The target is a peptidase inhibitor family I36 protein from Micromonospora.

Target sequence: MRVVAAGTLMSGAAVTATATPAEAAALNCPYPYTCLYDFNKVMMHRYQVVTSTFQSVSDGADVAYGVNSRNDDVVFVRYTNGLVRCMPAGTPNTIYDVGYYGVTNGIRIDSSSSCGSTIKVPVA

Starting minibinder: GLSRAEKRERFREAQRRIHEMKDAFAAGGDPEEIERLVREEKAALGDPEFENKDLLARLEALSEALSERLSQ

In silico complex, binder last:
């Protein structure tokens, strides 16, 4: 006889944890922003303008996560090592591991709805 | 305690290893080896000086997926 149910009670208890203000703030990227967060999920930057060139990102070594709240516009992320990666459109509830590829130095909101051949930033 | 730069570096290294474990799992890699790596990373992230709830939650999810595969 195996007692497998012991974990179920603790699972229910684990769900009782409520979001702290820091967790709620880290998840709050309002339309139409692109938001960047440090490794503690504290918002560092937000961008809302579609541009033809990359906008600068200060303190990019601290950038760990990003959210693209836009429905029809992708976001390109540029790194100091020359890489460019993409956060897909239509993903307002997805947290991307922006810091995975290196130190962030640029953000560009693009009017295209597709990343095309640009490699995507990994999902957190 | 660890400096901000040291915490940042440890975070990125842990994040990279977690993605490697996820990629190995998706590619049908050896579940016992992946499980060993998951256990080691969980132990490291349990260190009070570095604990990160987000990364621990990712490891818990992978551990559950591995348990399902190992029981097949």
């Amino acid at each position: 006889m195996r007692v497998v149910a012991a974990g179920t009670l603790m699972s229910g208890a684990a769900v009782t944890a409520t979001a702290t203000p820091a967790e709620a703030a880290a998840l709050n990227c309002p339309y139409p922003y692109t938001c960047l967060y440090d490794f503690n999920k504290v918002m560092m930057h937000r961008y809302q303008v579609v541009t033809s060139t990359f906008q600068s990102v200060s303190d990019g070594a601290d950038v760990a996560y990003g959210v693209n709240s836009r429905n029809d516009d992708v976001v390109f992320v540029r790194y100091t090592n020359g890489l460019v990666r993409c956060m897909p459109a239509g993903t307002p509830n997805t947290i991307y591991d922006v810091g995975y590829y290196g130190v962030t130095n640029g953000i560009r909101i693009d009017s295209s709805s597709s990343c095309g051949s640009t490699i995507k930033v990994p999902v957190a | 305690g660890l400096s901000r730069a040291e915490k940042r570096e440890r975070f990125r290294e842990a994040q990279r290893r977690i993605h490697e474990m996820k990629d190995a799992f998706a590619a049908g890699g050896d579940p016992e080896e992946i499980e060993r790596l998951v256990r080691e990373e969980k132990a490291a992230l349990g260190d009070p000086e570095f604990e990160n709830k987000d990364l621990l939650a990712r490891l818990e999810a992978l551990s559950e997926a591995l348990s399902e595969r190992l029981s097949q």

All structures and binding effects here are computed rather than measured, and they may be mistaken.

In round 1, what happens if the binder's arginine 8 goes to lysine and arginine 12 to glutamate? Both sit on helix 1. Arg8 forms a salt bridge with target Asp62 and rests against target Phe39 and Ala61, while Arg12 hydrogen-bonds to that alanine's backbone.

Prediction: The pair is strongly deleterious, and the starting design remains the incumbent. The variant has no reliable modelled placement, but glutamate plausibly suffers near the target's acidic Asp62.

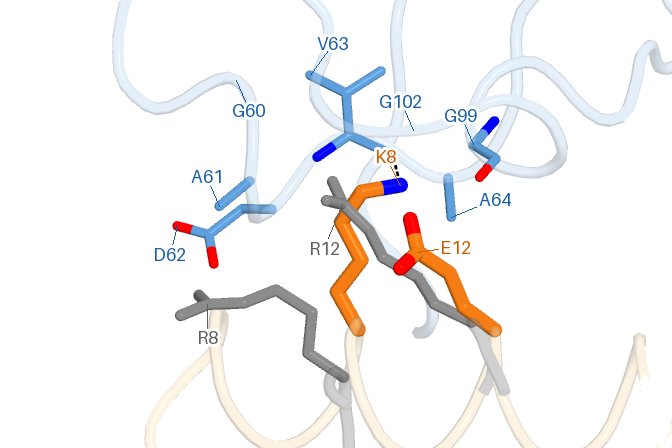
Arginine 8 to lysine and arginine 12 to glutamate, with old side chains gray, new ones orange, and target residues including Ala61 and Asp62 blue. Here and below, any dashes link polar atoms that lie close in one sampled model; a bond that most other predictions lack is treated as absent in the text.

What about phenylalanine 11 to arginine, arginine 12 to valine and aspartate 54 to glutamate in round 2? Phe11 lies against target Phe39, Ala64 and Tyr65, and Arg12 bonds to the target backbone. On helix 3, Asp54 pairs with target Lys41 and hydrogen-bonds to Tyr65.

Prediction: Computed affinity decreases sharply, and no convincing complex forms. Pushing a charge into an aromatic patch is one likely cost.

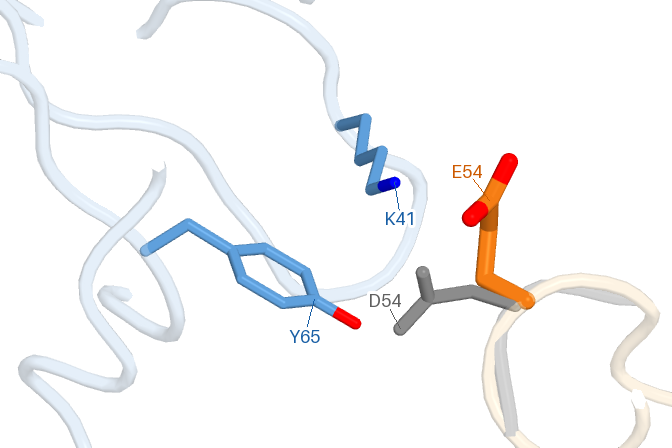
An overlay of aspartate 54 to glutamate beside target Lys41 and Tyr65.

How does round 3 fare with arginine 4 to glutamine, arginine 8 to methionine and arginine 58 to alanine? Arg4 bridges target Asp38 and Asp62, Arg8 shares Asp62, and Arg58 on helix 3 pairs with target Asp97.

Prediction: It underperforms badly in silico, with no dependable docking. The likely reason is that neutral side chains cannot replace salt bridges to these acids.

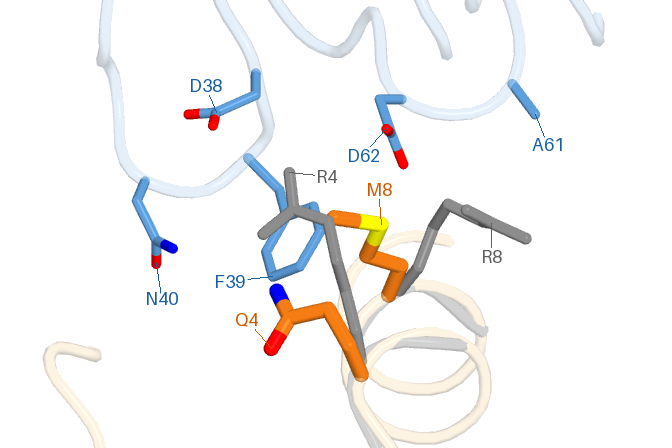
Arginine 8 to methionine and arginine 4 to glutamine, overlaid near target Asp38, Phe39 and Asp62.

In round 4, what comes of arginine 4 to lysine, glutamine 15 to histidine and arginine 16 to tyrosine? Arg4 touches target Phe39 alongside its salt bridges, Gln15 hydrogen-bonds to target Asp97, and Arg16 grazes target Tyr100.

Prediction: The effect is strongly negative, leaving the binder's position uncertain. Lysine keeps the charge, but may span neighboring acids less well than arginine's broad guanidinium group.

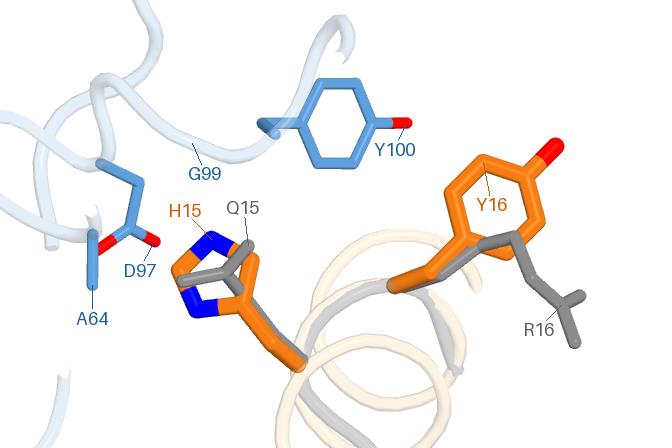
Glutamine 15 to histidine and arginine 16 to tyrosine, overlaid near target Asp97 and Tyr100.

Where does round 5 land with arginine 12 to glutamine, asparagine 52 to histidine and arginine 58 to methionine? Arg12 bonds to target Ala61, the loop residue Asn52 skims target Phe39, and Arg58 meets target Asp97 and Ala124.

Prediction: Modelled binding weakens greatly, and no clear arrangement emerges. Methionine offers much of arginine's length without its charge, which may leave Asp97 short of a partner.

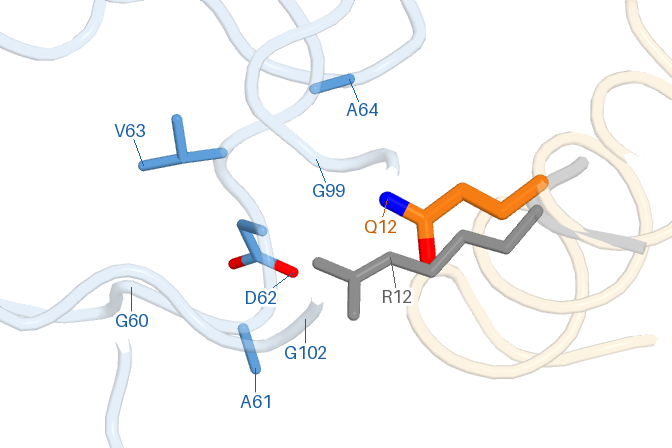
An overlay of arginine 12 to glutamine near target Ala61, Asp62 and Gly102.

What if round 6 takes arginine 4 to histidine, arginine 8 to threonine and arginine 12 to glutamine? From successive helical turns, these arginines together cover target Asp38, Phe39, Ala61 and Asp62.

Prediction: The combination is highly deleterious. There is no trustworthy complex to inspect, though shorter, largely uncharged side chains probably serve this acidic patch poorly.

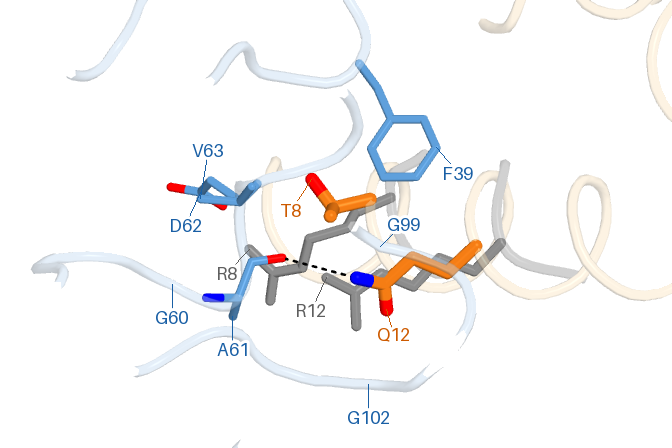
Arginine 12 to glutamine and arginine 8 to threonine near target Phe39, Ala61 and Asp62.

How do glutamine 15 to asparagine and asparagine 52 to tyrosine play out in round 7? Gln15 hydrogen-bonds to target Asp97, while Asn52 only brushes target Phe39.

Prediction: Expected affinity decreases steeply, with no settled binding mode. The shorter amide may fall short of Asp97, or the tyrosine may crowd the area around Phe39.

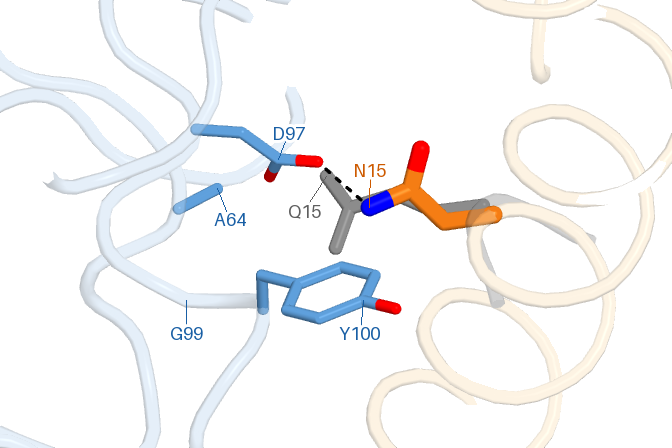
Glutamine 15 to asparagine among target Ala64, Asp97, Gly99 and Tyr100.

In round 8, what follows from lysine 22 to alanine and arginine 58 to glutamine? Lys22, on helix 1, lightly touches target Val123 and Ala124. Arg58 also meets Ala124 and makes a salt bridge with target Asp97.

Prediction: The variant heavily underperforms in silico and cannot be placed reliably. Losing positive charge near Asp97 and the end of the target chain is a plausible cause.

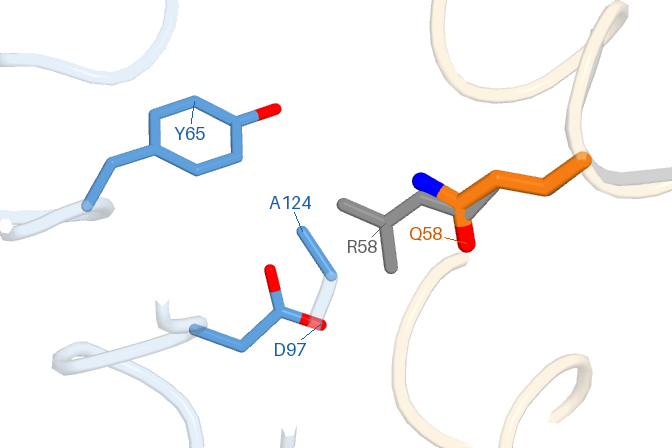
Arginine 58 to glutamine, overlaid beside target Tyr65, Asp97 and Ala124.

What does round 9 yield with serine 3 to threonine, aspartate 54 to arginine and arginine 58 to aspartate? Ser3, in a loop, has no lasting target contact. Asp54 and Arg58 pair with target Lys41 and Asp97, respectively.

Prediction: The effect is large and negative, with no credible docking. Each reversal would put like charges face to face, so repulsion is the natural suspect.

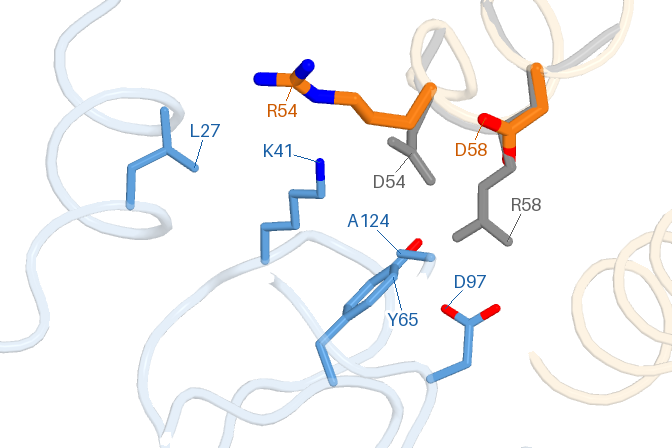
Aspartate 54 to arginine and arginine 58 to aspartate, overlaid near target Lys41, Tyr65 and Asp97.

What about histidine 19 to asparagine and asparagine 52 to phenylalanine in round 10? His19, on helix 1, hydrogen-bonds to target Asp97 and leans on target Tyr100. Asn52 sits at the fringe of target Phe39.

Prediction: These edits are expected to weaken binding severely, and the complex is poorly defined. Asparagine can donate a hydrogen bond, but it may not replace a ring against Tyr100.

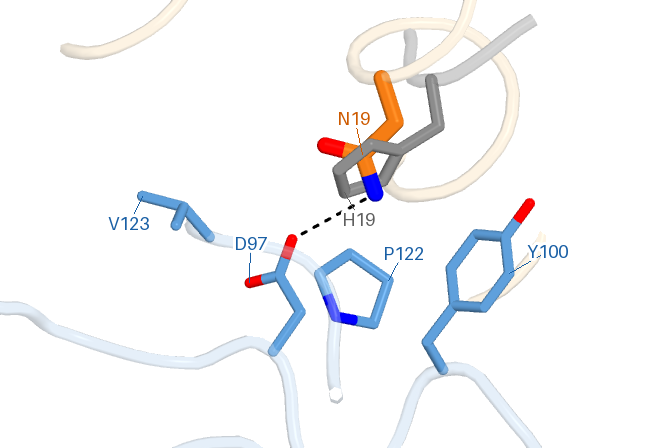
Histidine 19 to asparagine beside target Asp97, Tyr100 and Pro122.

How does round 11 turn out with phenylalanine 11 to threonine and arginine 58 to lysine? Phe11 covers target Phe39, Ala64 and Tyr65, while Arg58 engages target Asp97 and Ala124.

Prediction: It is strongly deleterious, without a dependable placement. Threonine is probably too small and polar for the aromatic patch, though the lysine may share the blame.

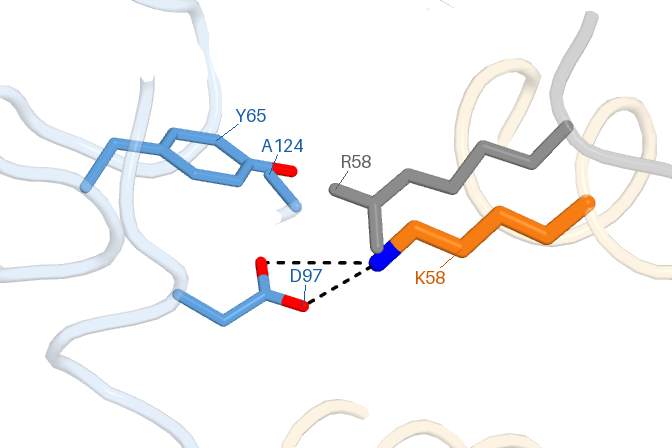
Arginine 58 to lysine near target Tyr65, Asp97 and Ala124.

In round 12, what is the effect of lysine 22 to arginine and glutamate 68 to arginine? Lys22 just reaches target Val123 and Ala124, and Glu68 on helix 3 has no regular target partner.

Prediction: The pair is beneficial, and both edits carry forward in the new incumbent. Arg22 hydrogen-bonds to the backbone of target Ala17, Val123 and Ala124. Elsewhere, binder Arg8 gains a bond to the backbone of target Ala61, and the binder's own Ala61 meets target Ala17. Binder Asp54 also ends up near the like-charged target Glu23.

Arginine's reach and extra hydrogen-bond donors probably suit these backbone carbonyls. Arg68 makes no steady contact, but a contribution from its charge cannot be excluded.

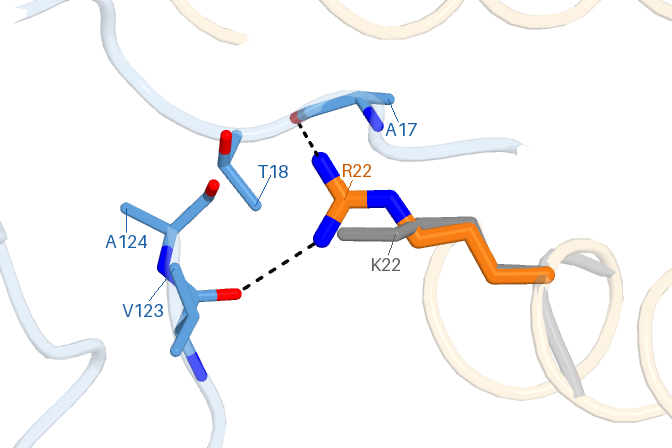
An overlay of lysine 22 to arginine near target Ala17, Val123 and Ala124.

What happens in round 13 with lysine 7 to isoleucine and phenylalanine 11 to valine? Both helix 1 residues press against target Phe39, and Phe11 extends to target Ala64 and Tyr65.

Prediction: Computed affinity decreases greatly. Ile7 loses steady contact, and Val11 keeps only Phe39. Binder Arg12 picks up target Gly102, while binder Ala61 leaves target Ala17. Hydrophobicity alone seems insufficient here, since short, branched side chains cover less of the patch.

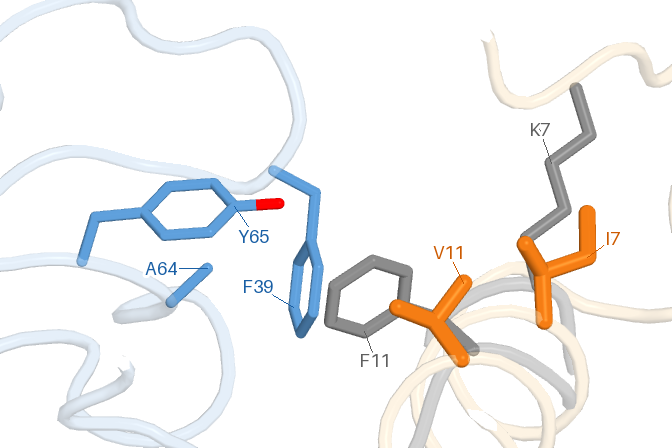
Phenylalanine 11 to valine and lysine 7 to isoleucine by target Phe39, Ala64 and Tyr65.

Where do arginine 22 to methionine and aspartate 54 to serine lead in round 14? Arg22 bonds to the target backbone. Asp54 engages target Lys41 and Tyr65, but also lies near target Glu23.

Prediction: The variant underperforms by a wide margin in silico, with no clear binding mode. Methionine cannot make arginine's hydrogen bonds, and serine gives up a salt bridge. Those losses presumably outweigh any relief from Glu23.

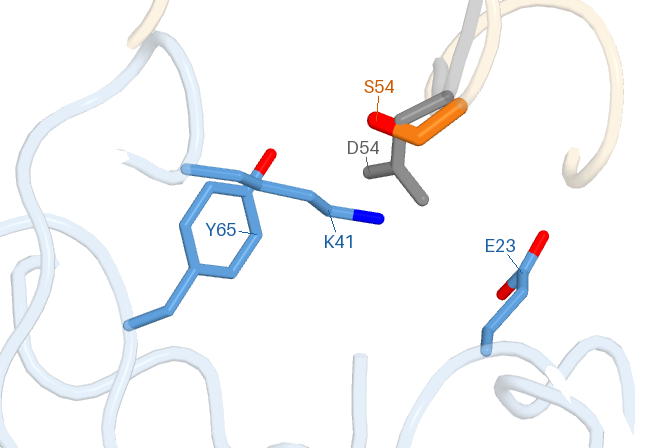
Aspartate 54 to serine, overlaid beside target Glu23, Lys41 and Tyr65.

What does round 15 bring with arginine 8 to valine, arginine 16 to isoleucine and leucine 62 to phenylalanine? Arg8 contacts target Phe39, Ala61 and Asp62, and Arg16 now rests on target Tyr100. Binder Leu62, on helix 3, has no consistent target contact.

Prediction: The effect is negative, though less drastic than the earlier losses. The binder shifts, with Val8 retaining only Phe39, Ile16 still on Tyr100 and Phe62 unengaged. Binder Arg12 meets target Gly102, and Asp54 moves away from target Glu23. The missing salt bridge and backbone bond at position 8 are the likeliest cost.

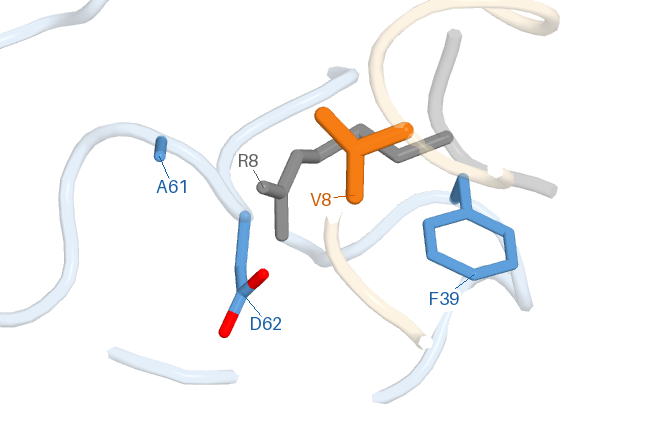
Arginine 8 to valine beside target Phe39, Ala61 and Asp62.

How does round 16 do with arginine 58 to lysine and leucine 62 to phenylalanine? Arg58 pairs with target Asp97 and touches target Ala124, while Leu62 lacks a steady partner.

Prediction: Modelled binding weakens substantially. Lys58 keeps both contacts and Phe62 reaches target Ala17, yet the binder shifts. Its Lys7 loses target Phe39, Arg8 loses its bond to target Ala61, and His19 loses target Pro122. The local contacts do not explain the drop, which may instead reflect this loosening along helix 1.

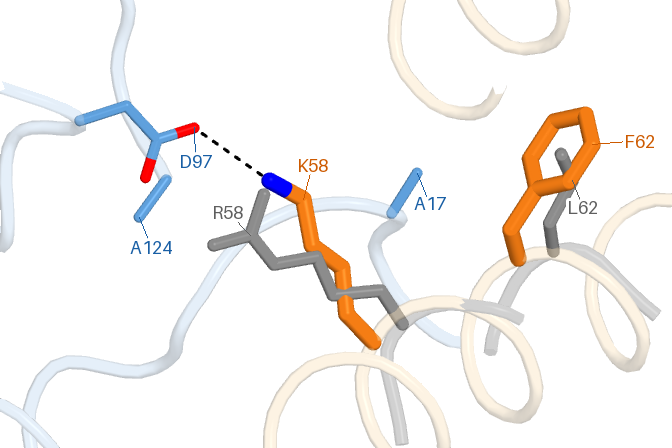
An overlay of arginine 58 to lysine and leucine 62 to phenylalanine near target Ala17, Asp97 and Ala124.

In round 17, what comes of arginine 16 to phenylalanine, phenylalanine 25 to methionine and aspartate 54 to glutamate? On helix 1, Arg16 touches target Tyr100 and Phe25 touches target Val15. Asp54 holds target Lys41 and Tyr65, close to Glu23.

Prediction: The set is severely deleterious, and its placement is unresolved. Glutamate's extra length may upset the geometry at Lys41 and Tyr65, although either other edit could matter.

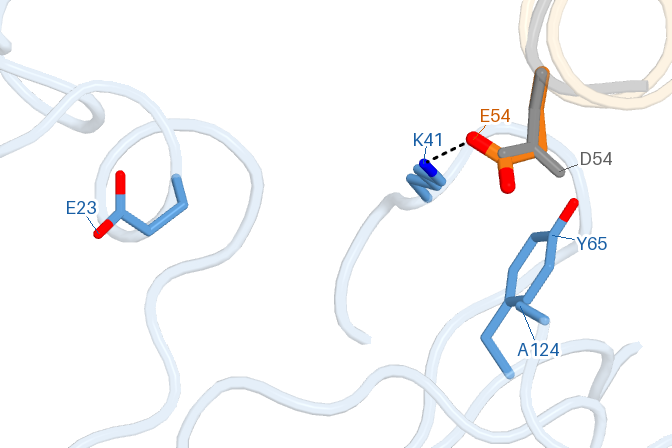
Aspartate 54 to glutamate near target Glu23, Lys41 and Tyr65.

What if round 18 takes glutamine 15 to arginine, glutamate 49 to aspartate and serine 67 to alanine? In the incumbent, Gln15 lies against target Asp97 and Tyr100. Neither Glu49, in a loop, nor Ser67, on helix 3, steadily touches the target.

Prediction: Computed affinity increases, and all three edits enter the incumbent. Arg15 forms a salt bridge with Asp97, nestles against target Gly99 and Tyr100, and hydrogen-bonds to the backbone of target Ala64 and Gly99. Binder Arg8 gives up its bond to target Ala61, and Arg16 leaves Tyr100.

Arg15 probably drives the gain by serving an acid and nearby carbonyls at once, though it is never tested alone.

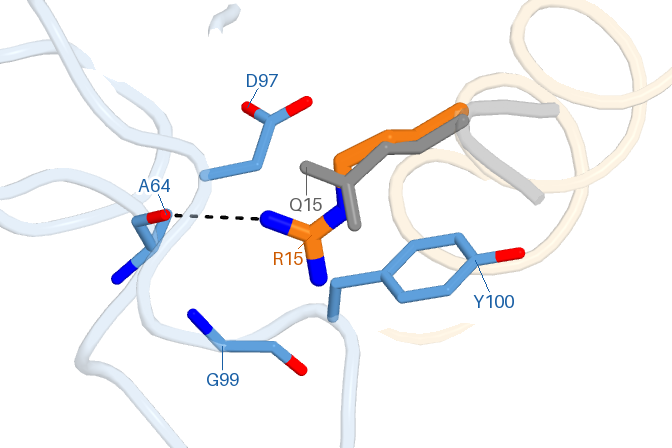
Glutamine 15 to arginine among target Ala64, Asp97, Gly99 and Tyr100.

How do arginine 4 to leucine and arginine 58 to leucine fare in round 19? Arg4 bridges target Asp38 and Asp62 beside Phe39, and Arg58 pairs with target Asp97 beside Ala124.

Prediction: The effect is strongly negative, and no reliable complex emerges. Leucine cannot form salt bridges, and binder Arg15 apparently does not make up for their loss.

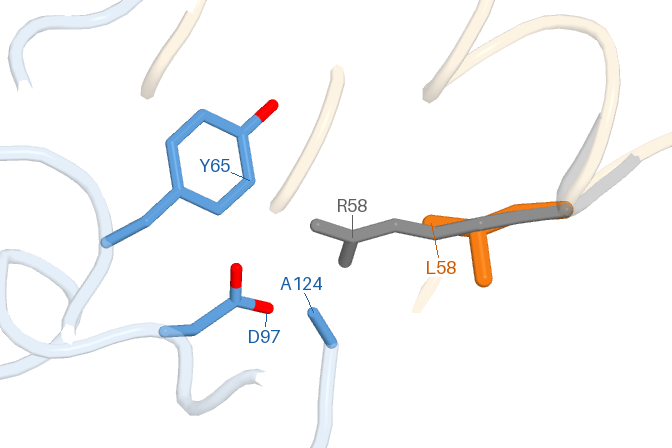
Arginine 58 to leucine, overlaid near target Tyr65, Asp97 and Ala124.

The best design overall comes from round 18. It far outperforms the start in silico and has a confidently modelled interface. It carries glutamine 15 to arginine, lysine 22 to arginine, glutamate 49 to aspartate, serine 67 to alanine and glutamate 68 to arginine.

Final sequence: GLSRAEKRERFREARRRIHEMRDAFAAGGDPEEIERLVREEKAALGDPDFENKDLLARLEALSEALARRLSQ

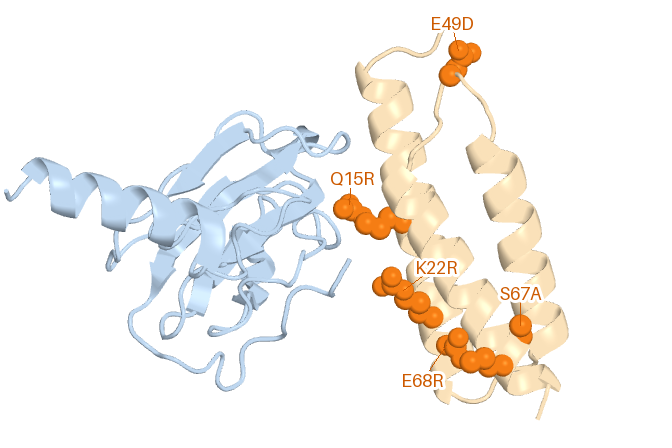
The final complex, with the target pale blue, the binder pale orange, and side chains that differ from the start as orange spheres.

So what does this target want? The predictions favor long, positive side chains around an aromatic center. Binder Arg4 and Arg8 serve the target's Asp38 and Asp62 patch, Arg15 and Arg58 converge on target Asp97, and Arg22 holds the backbone of target Val123 and Ala124. Position 11 appears to need a broad ring against target Phe39, Ala64 and Tyr65, with binder Lys7 helping to cover Phe39. Binder His19 supplies a polar ring for target Asp97, Tyr100 and Pro122, while Asp54 provides a short acid for target Lys41 and Tyr65.

The predictions disfavor neutralizing or reversing these charges and shrinking the ring at position 11. Even lysine at 4, 8 or 58 and glutamate at 54 appear only in variants that underperform. Because every round combines edits, these preferences are inferences, best supported where losses recur with different companions, as at binder positions 4, 8, 11, 54 and 58.